Tuning a minibinder against a Sutcliffiella SCP2 domain

The surface this binder covers is a largely hydrophobic patch on an SCP2 domain-containing protein from Sutcliffiella. Two helical stretches supply methionine, phenylalanine, isoleucine, leucine and threonine side chains, and the loops and strand between them offer backbone groups for hydrogen bonds. The binder is a 74-residue miniprotein that meets the patch with its first and third helices. All structures and binding outcomes here are computed, not measured.

Target sequence: MSVKQAFEDLQKKMNENPEGIQRLSSVYQFDLTDDVTYQIVFKEGQVFILEDVEREADCTLQLSSGDVLKFIDGKLNTTMAFMTGKLKVKGDITLALKLQSAIEKYR

Starting binder: MLSKKELRIKARAVARRIAETQGKKPTKELVDEYADIIEEVFEGYSEEEFYKGFPEALEKALKKIKEKEKKKNQ

The two are predicted to dock like this:
Amino acid sequence: MSVKQAFEDLQKKMNENPEGIQRLSSVYQFDLTDDVTYQIVFKEGQVFILEDVEREADCTLQLSSGDVLKFIDGKLNTTMAFMTGKLKVKGDITLALKLQSAIEKYR
Amino acid sequence: MLSKKELRIKARAVARRIAETQGKKPTKELVDEYADIIEEVFEGYSEEEFYKGFPEALEKALKKIKEKEKKKNQ
Repeated sequence: MSVKQAFEDLQKKMNENPEGIQRLSSVYQFDLTDDVTYQIVFKEGQVFILEDVEREADCTLQLSSGDVLKFIDGKLNTTMAFMTGKLKVKGDITLALKLQSAIEKYR
Repeated sequence: MLSKKELRIKARAVARRIAETQGKKPTKELVDEYADIIEEVFEGYSEEEFYKGFPEALEKALKKIKEKEKKKNQ
């Protein structure tokens, strides 16, 4: 499964049932070490996927495409990845934690 | 329960990552300052609880770090 497809699947679930994302109003940027950059925008209970840097990001996550697939699927040990530097965060770490929590609601 | 030594090692690892996220050099003094806060928040945790409770506990630690940083800038 591609990263684009994984984000689109997540977008569909969240837009159909926005209860878990109602409080998110942030721009997340995913800088993939081996793929293109994605921006995921949460606004007013909706999710938008941008395949370019179009907005100013509130939180940037840098990791491999394989690891972002695990992150979306809830299979990434995010604590270990953060502690070892496999997952790098720029900006507000609290927003990254909120995203992880929101994704867990849609597994 | 995590030993003091094990908790300190984990706390310093997390402290280094937080400093790097902030764009700061992870000097011994800065890492130790952050690790002290992280250790306080994670006191009494088992290894399993450390990983399971990491998001909530990290958020608490980040709030304490942010408050300390805010006062330094005033």

On the binder's first helix, Lys10, Val14 and Arg17 gather around target Met83, while Thr21 reaches target Val89 and Ile93. On its third helix, Phe50, Tyr51 and Phe54 cover target Thr79, Met80, Phe82 and Met83, and Leu58, Glu59 and Leu62 meet target Leu97, Thr94 and Ile93, respectively. Each step makes replacements in the best binder so far, the template, and is judged against it.

The first step is R17Y/P55F, and the predicted outcome is a large loss of affinity. Binder Arg17 lies against target Phe82, Met83 and Gly85 and hydrogen bonds to the Met83 backbone, whereas binder Pro55 only grazes target Leu97 and Gln100. The variant cannot be placed reliably on the target, and either new aromatic ring could be responsible.

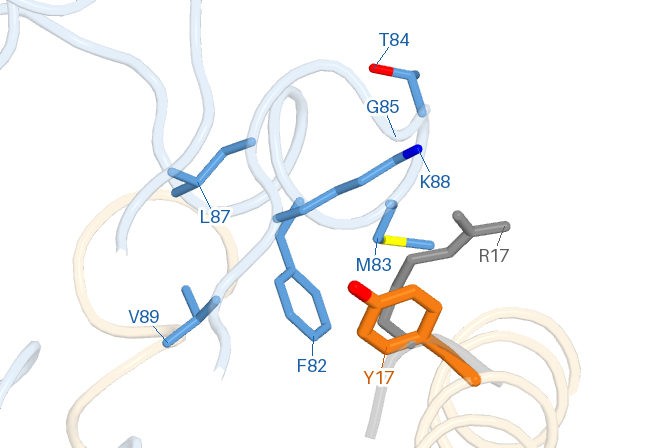
R17Y beside target Phe82 to Gly85 and Leu87 to Val89, with the old side chain in gray, the new one in orange and target residues in blue. Here and below, any dashes link polar atoms that lie close in one sampled model; some don't hold up in repeat predictions, and the text doesn't count them.

With R17S/L62T, the modelled binder appears to bind far less tightly, and no dependable pose emerges. Serine lacks the reach of Arg17, and threonine is shorter and more polar than the Leu62 that covers target Ile93. Both helices change at once, so the costs cannot be separated.

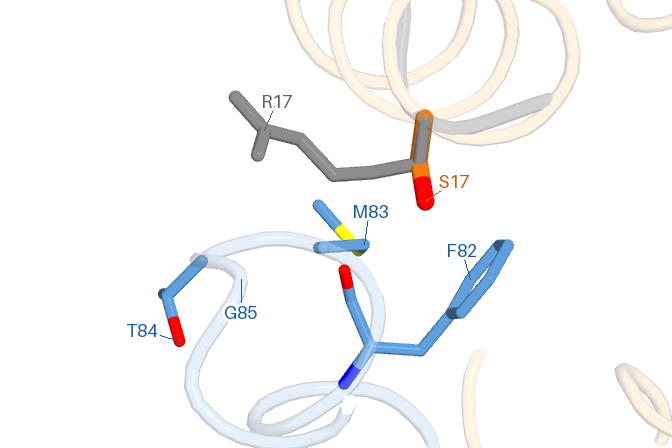
R17S laid onto the template's pose, near target Phe82, Met83, Thr84 and Gly85.

When it comes to R17V alone, predicted binding gets much worse, again without a trustworthy pose. Valine's side chain cannot hydrogen bond to the target backbone, and its branched beta carbon suits a helix poorly. Either drawback may contribute.

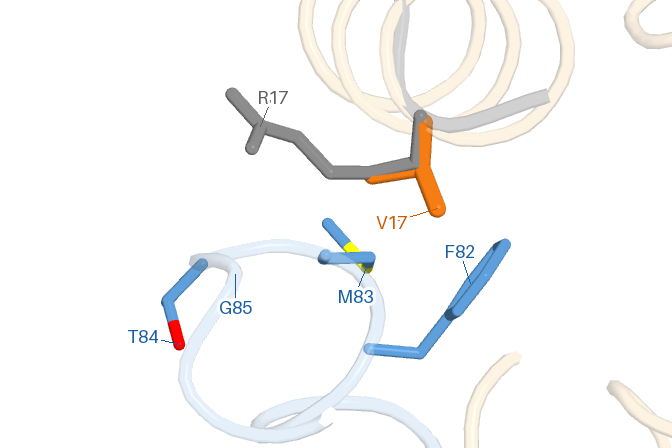
R17V laid onto the template's pose, with target Phe82 through Gly85.

With F54I, the binder is expected to bind much less tightly. The ring of binder Phe54 rests on target Thr79 and Phe82, while the isoleucine variant has no well-defined placement. Both residues are hydrophobic, which suggests that the ring's reach or flat shape matters.

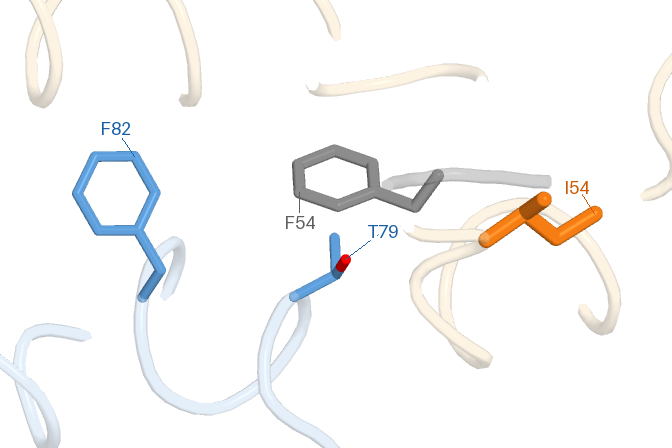
F54I next to target Thr79 and Phe82.

From what the model says, T21S likely enhances binding. Binder Thr21 touches target Val89 and Ile93 and hydrogen bonds to the Val89 backbone. Serine keeps the Ile93 contact and instead bonds through its own backbone to that of target Gly91, so losing a methyl group may let the helix settle against this loop. Elsewhere, binder Ile18 picks up target Phe82, binder Phe42 packs against target Met83 as Lys10 and Arg17 stop doing so, and binder Tyr51 trades target Thr79 for Thr84. This variant becomes the template.

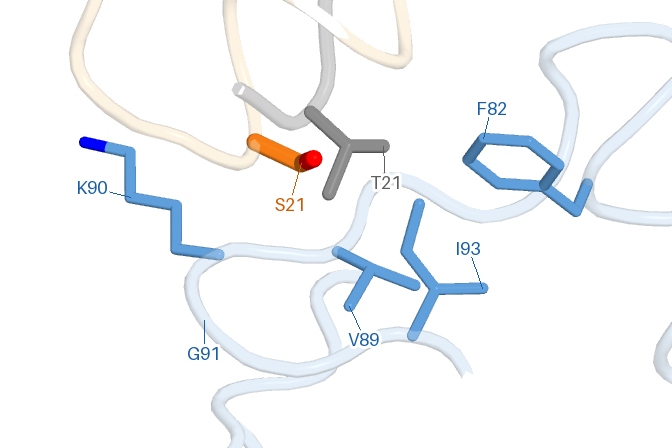
T21S among target Phe82, Val89, Lys90, Gly91 and Ile93.

The computed effect of L58R on binding is strongly detrimental. In this template, binder Leu58 sits among target Thr79, Phe82, Met83 and Leu97. The arginine variant gives no reliable complex, plausibly because a charge would be buried in mostly nonpolar surroundings.

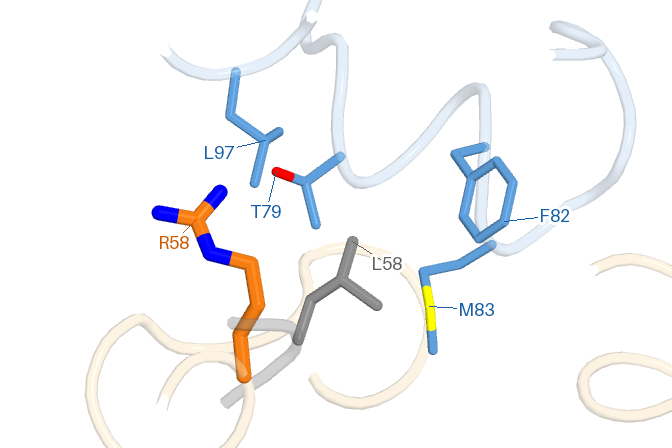
L58R laid onto the template's pose, facing target Thr79, Phe82, Met83 and Leu97.

For S21Y, the predicted outcome is a loss of affinity. Tyrosine leans on target Val89 as well as Ile93 and hydrogen bonds to the backbones of Gly91 and Ile93. However, the binder shifts, and the contacts that its Ile18, Phe42 and Tyr51 gained with serine give way to others. Accommodating the ring seems to cost more than the local bonds return.

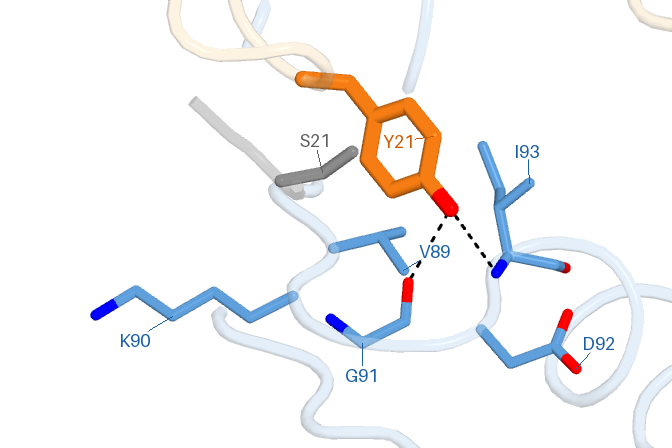
S21Y alongside target Val89 through Ile93.

With Y51T/L58N, the binder appears in the prediction to hold the target far less tightly. The template's Tyr51 covers target Met83 and Thr84, and its Leu58 occupies the nonpolar area between target Phe82 and Leu97. Small polar replacements probably strip away much of that coverage, though there is no credible pose to inspect and neither is tested alone.

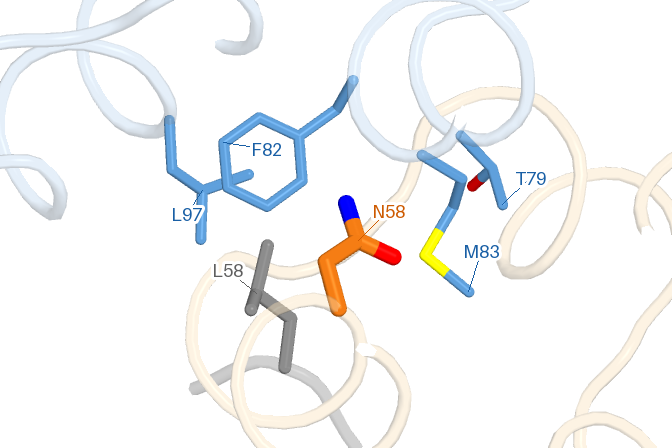
L58N with target Thr79, Phe82, Met83 and Leu97.

Now, when it comes to S21N, predicted binding gets better. Like serine, asparagine touches target Ile93, but it hydrogen bonds to the backbones of both Val89 and Gly91. A compact amide is a plausible match for such exposed backbone. Binder Ala13 and Arg17 now rest on target Met83, binder Tyr51 returns from target Thr84 to Thr79, and binder Ile18 and Phe42 lose their packing. Asn21 goes into the template.

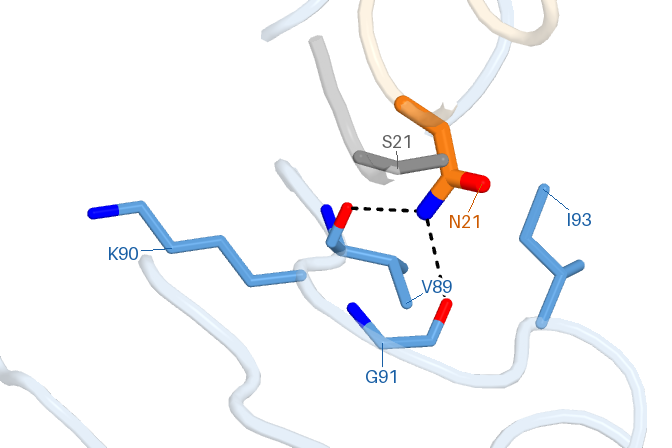
S21N beside target Val89, Lys90, Gly91 and Ile93.

With L58A, much weaker binding is expected. Binder Leu58 now lies against target Leu97 alone, yet trimming it to a methyl group leaves the complex without a dependable pose. Alanine adds no charge and favors helices, so lost hydrophobic bulk is the likely cause.

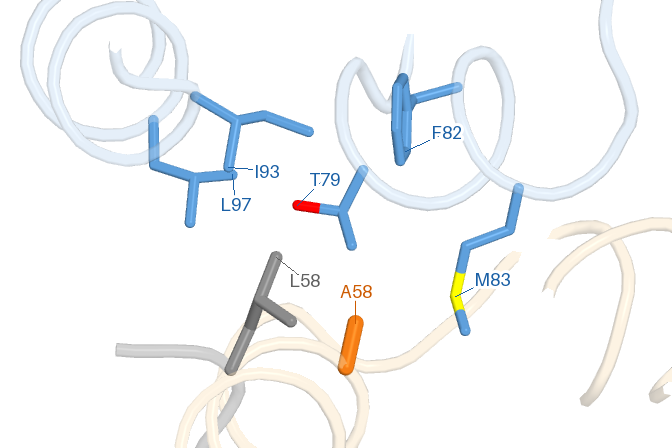
L58A opposite target Thr79, Phe82, Met83, Ile93 and Leu97.

According to the model, A13G likely diminishes binding a great deal. The methyl group of binder Ala13 touches target Met83, which glycine hardly reaches, and a new contact between binder Phe50 and target Thr79 does not compensate. The penalty is large for so small a contact, so glycine may also loosen the first helix.

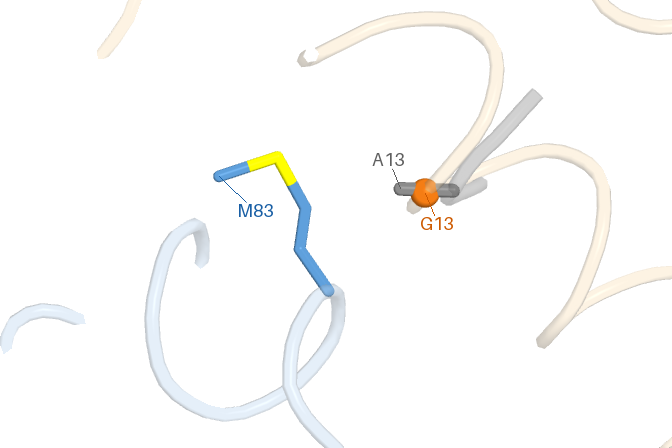
A13G next to target Met83.

The predicted effect of I18F is highly unfavorable. Binder Ile18 only brushes target Phe82, whereas phenylalanine reaches target Ile93. Meanwhile binder Asn21 and Leu62 both lose Ile93 and binder Phe54 loses Phe82, although binder Phe50 gains target Thr79. The ring seems to win its contact by displacing its neighbors.

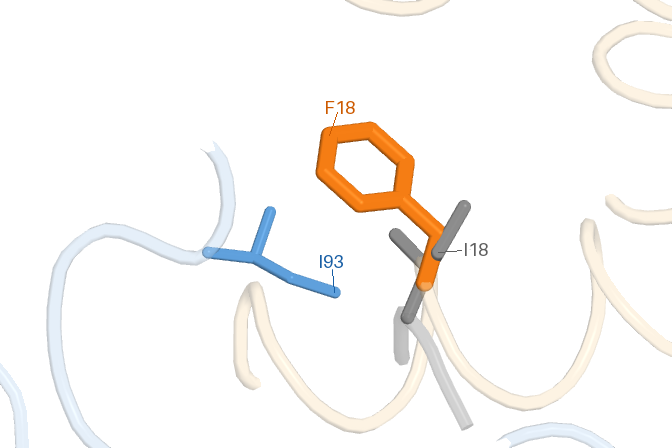
I18F next to target Ile93.

For N21S/G53L, the predicted outcome is a gain of affinity, and both replacements enter the template. Binder Ser21 swaps the asparagine's bonds for the backbone-to-backbone bond with target Gly91, still touching Ile93. Binder Arg17 adds a bond to the target Phe82 backbone and binder Ile18 settles on Ile93, while binder Ala13 and Glu59 let go of target Met83 and Thr94. This design differs from the earlier Ser21 template only by Leu53, which points to the leucine as the source of the gain. Neither residue at binder position 53 keeps contact with the target, so the benefit may come from a steadier third helix.

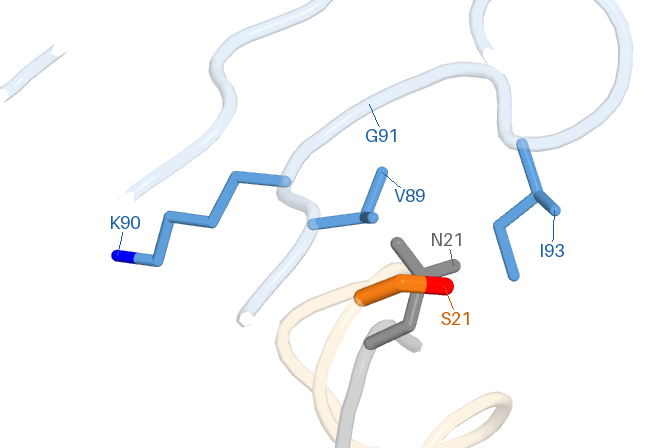
N21S with target Val89, Lys90, Gly91 and Ile93.

With F54H, the modelled binder appears to bind much less tightly. Histidine loses target Phe82 and scarcely meets Thr79. Binder Arg17 also loses its bond to Phe82 and binder Tyr51 leaves Thr79, despite some new packing elsewhere. A smaller, more polar ring seems a poor cover for this spot.

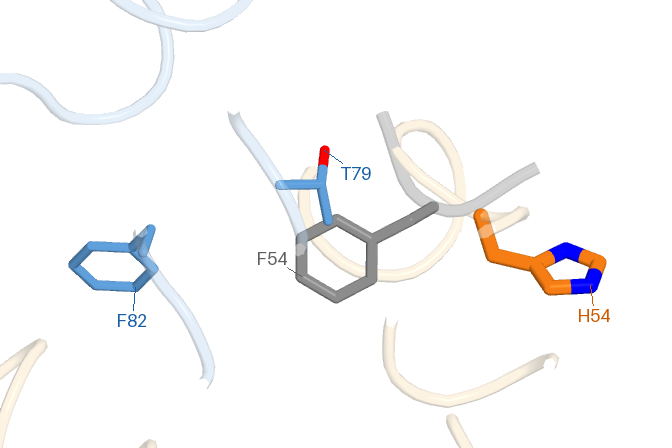
F54H facing target Thr79 and Phe82.

As for V14R, computed binding gets far worse, and the variant's placement is uncertain. Binder Val14 sits against target Met83, where a long, charged side chain probably finds neither room nor a partner.

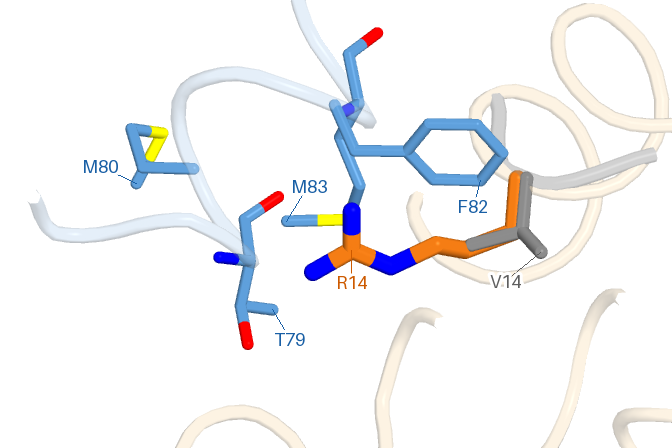
V14R laid onto the template's pose, near target Thr79, Met80, Phe82 and Met83.

With F50Y, the binder is expected to bind less tightly. Binder Phe50 touches target Thr79 and Met83, and tyrosine keeps only Met83. The added hydroxyl may nudge the ring aside to stay in water.

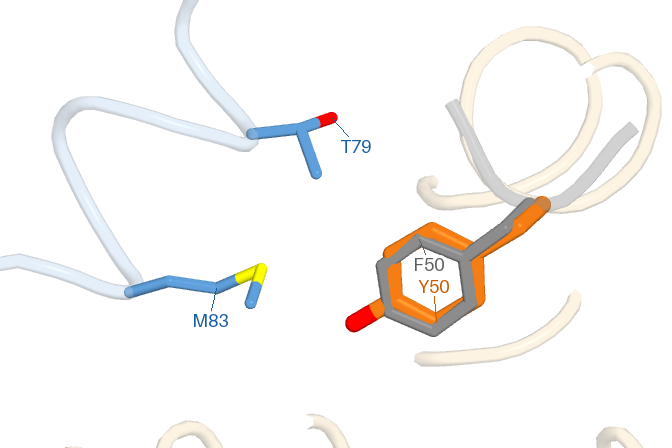
F50Y beside target Thr79 and Met83.

From what the model says, R17S/P26A likely has little effect on binding, and the template stays. Binder Arg17 bonds to the backbones of target Phe82, Met83 and Thr84, while serine keeps only the bond and packing with Phe82. Binder Ala13 regains Met83, perhaps compensating, and binder loop position 26 makes no lasting target contact as proline or alanine. Arginine thus looks dispensable in this setting, although the earlier variant containing R17S, with a different template and partner replacement, fares badly.

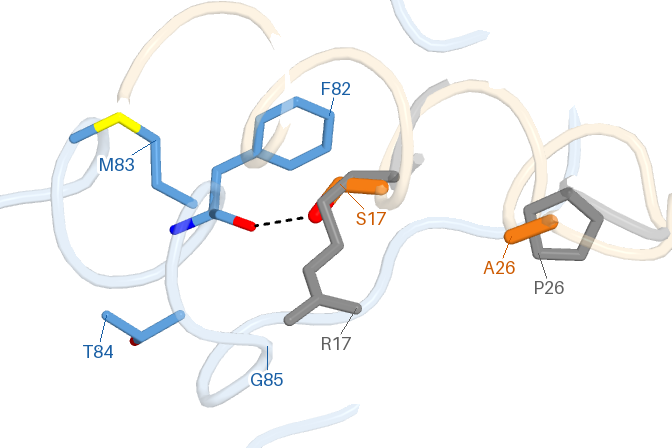
The R17S/P26A variant, with target Phe82, Met83, Thr84 and Gly85.

The computed effect of F54L is severely detrimental. Leucine keeps target Thr79 but touches Met83 in place of Phe82. Together with the isoleucine and histidine results, this suggests a need for a large nonpolar ring against target Phe82.

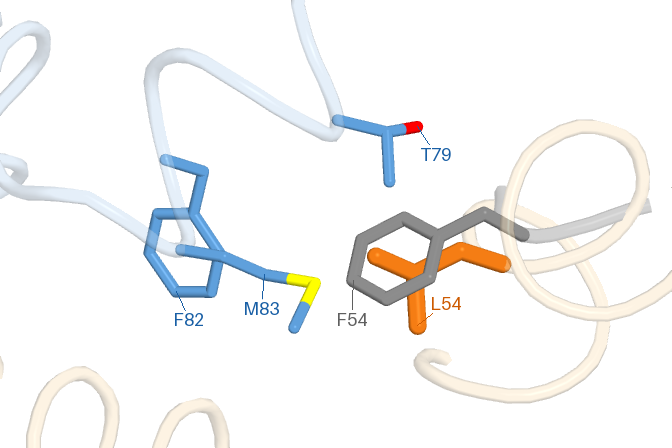
F54L among target Thr79, Phe82 and Met83.

For S21T, the prediction is a large loss of affinity. Threonine again bonds to and presses on target Val89, giving up the Gly91 bond, and binder Ile18 comes off target Ile93. This mirrors T21S and supports the idea that the extra methyl group changes how the helix seats.

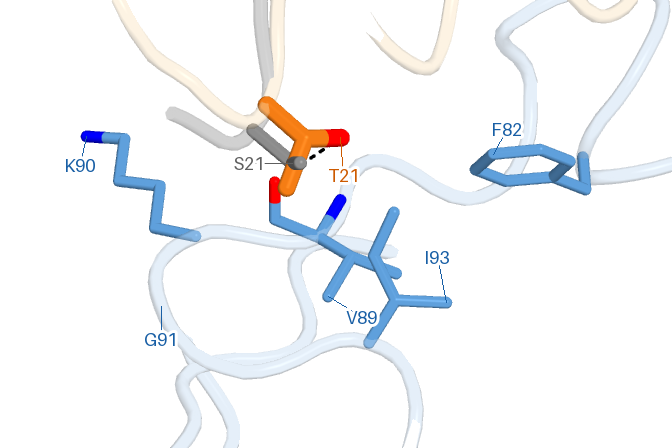
S21T with target Phe82, Val89, Lys90, Gly91 and Ile93.

The best design overall comes from the N21S/G53L step. It amounts to T21S/G53L relative to the starting binder and is predicted to bind far better.

Final binder: MLSKKELRIKARAVARRIAESQGKKPTKELVDEYADIIEEVFEGYSEEEFYKLFPEALEKALKKIKEKEKKKNQ

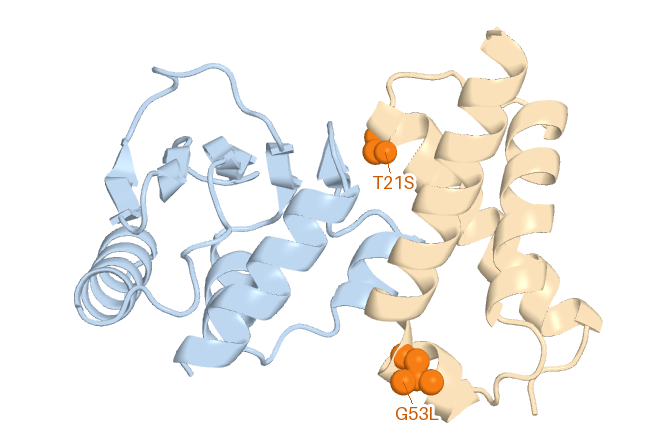
The final complex, with the target in pale blue, the binder in pale orange and the side chains changed by T21S/G53L as orange spheres.

The predictions favor a binder that covers this target's helices with closely fitted hydrophobic side chains. Binder Phe54 belongs against target Thr79 and Phe82, Leu58 against target Leu97, and Val14 and Phe50 against target Met83. Binder Tyr51 covers target Thr79 and Met80, and binder Ile18 and Leu62 cover target Ile93, although Tyr51 and Leu62 are never replaced alone.

Toward the target's exposed backbone, they favor a compact polar residue at binder position 21, serine or asparagine, that can bond to target Gly91. Binder Arg17 suits the backbone around target Met83, with serine tolerated in one setting, and leucine is preferred to glycine at binder position 53. The things to avoid in the binder are glycine at 13, arginine at 14, valine at 17, a bulky ring at 18, threonine or tyrosine at 21, a hydroxyl on Phe50, aliphatic or polar stand-ins for Phe54, and a tiny or charged side chain at 58.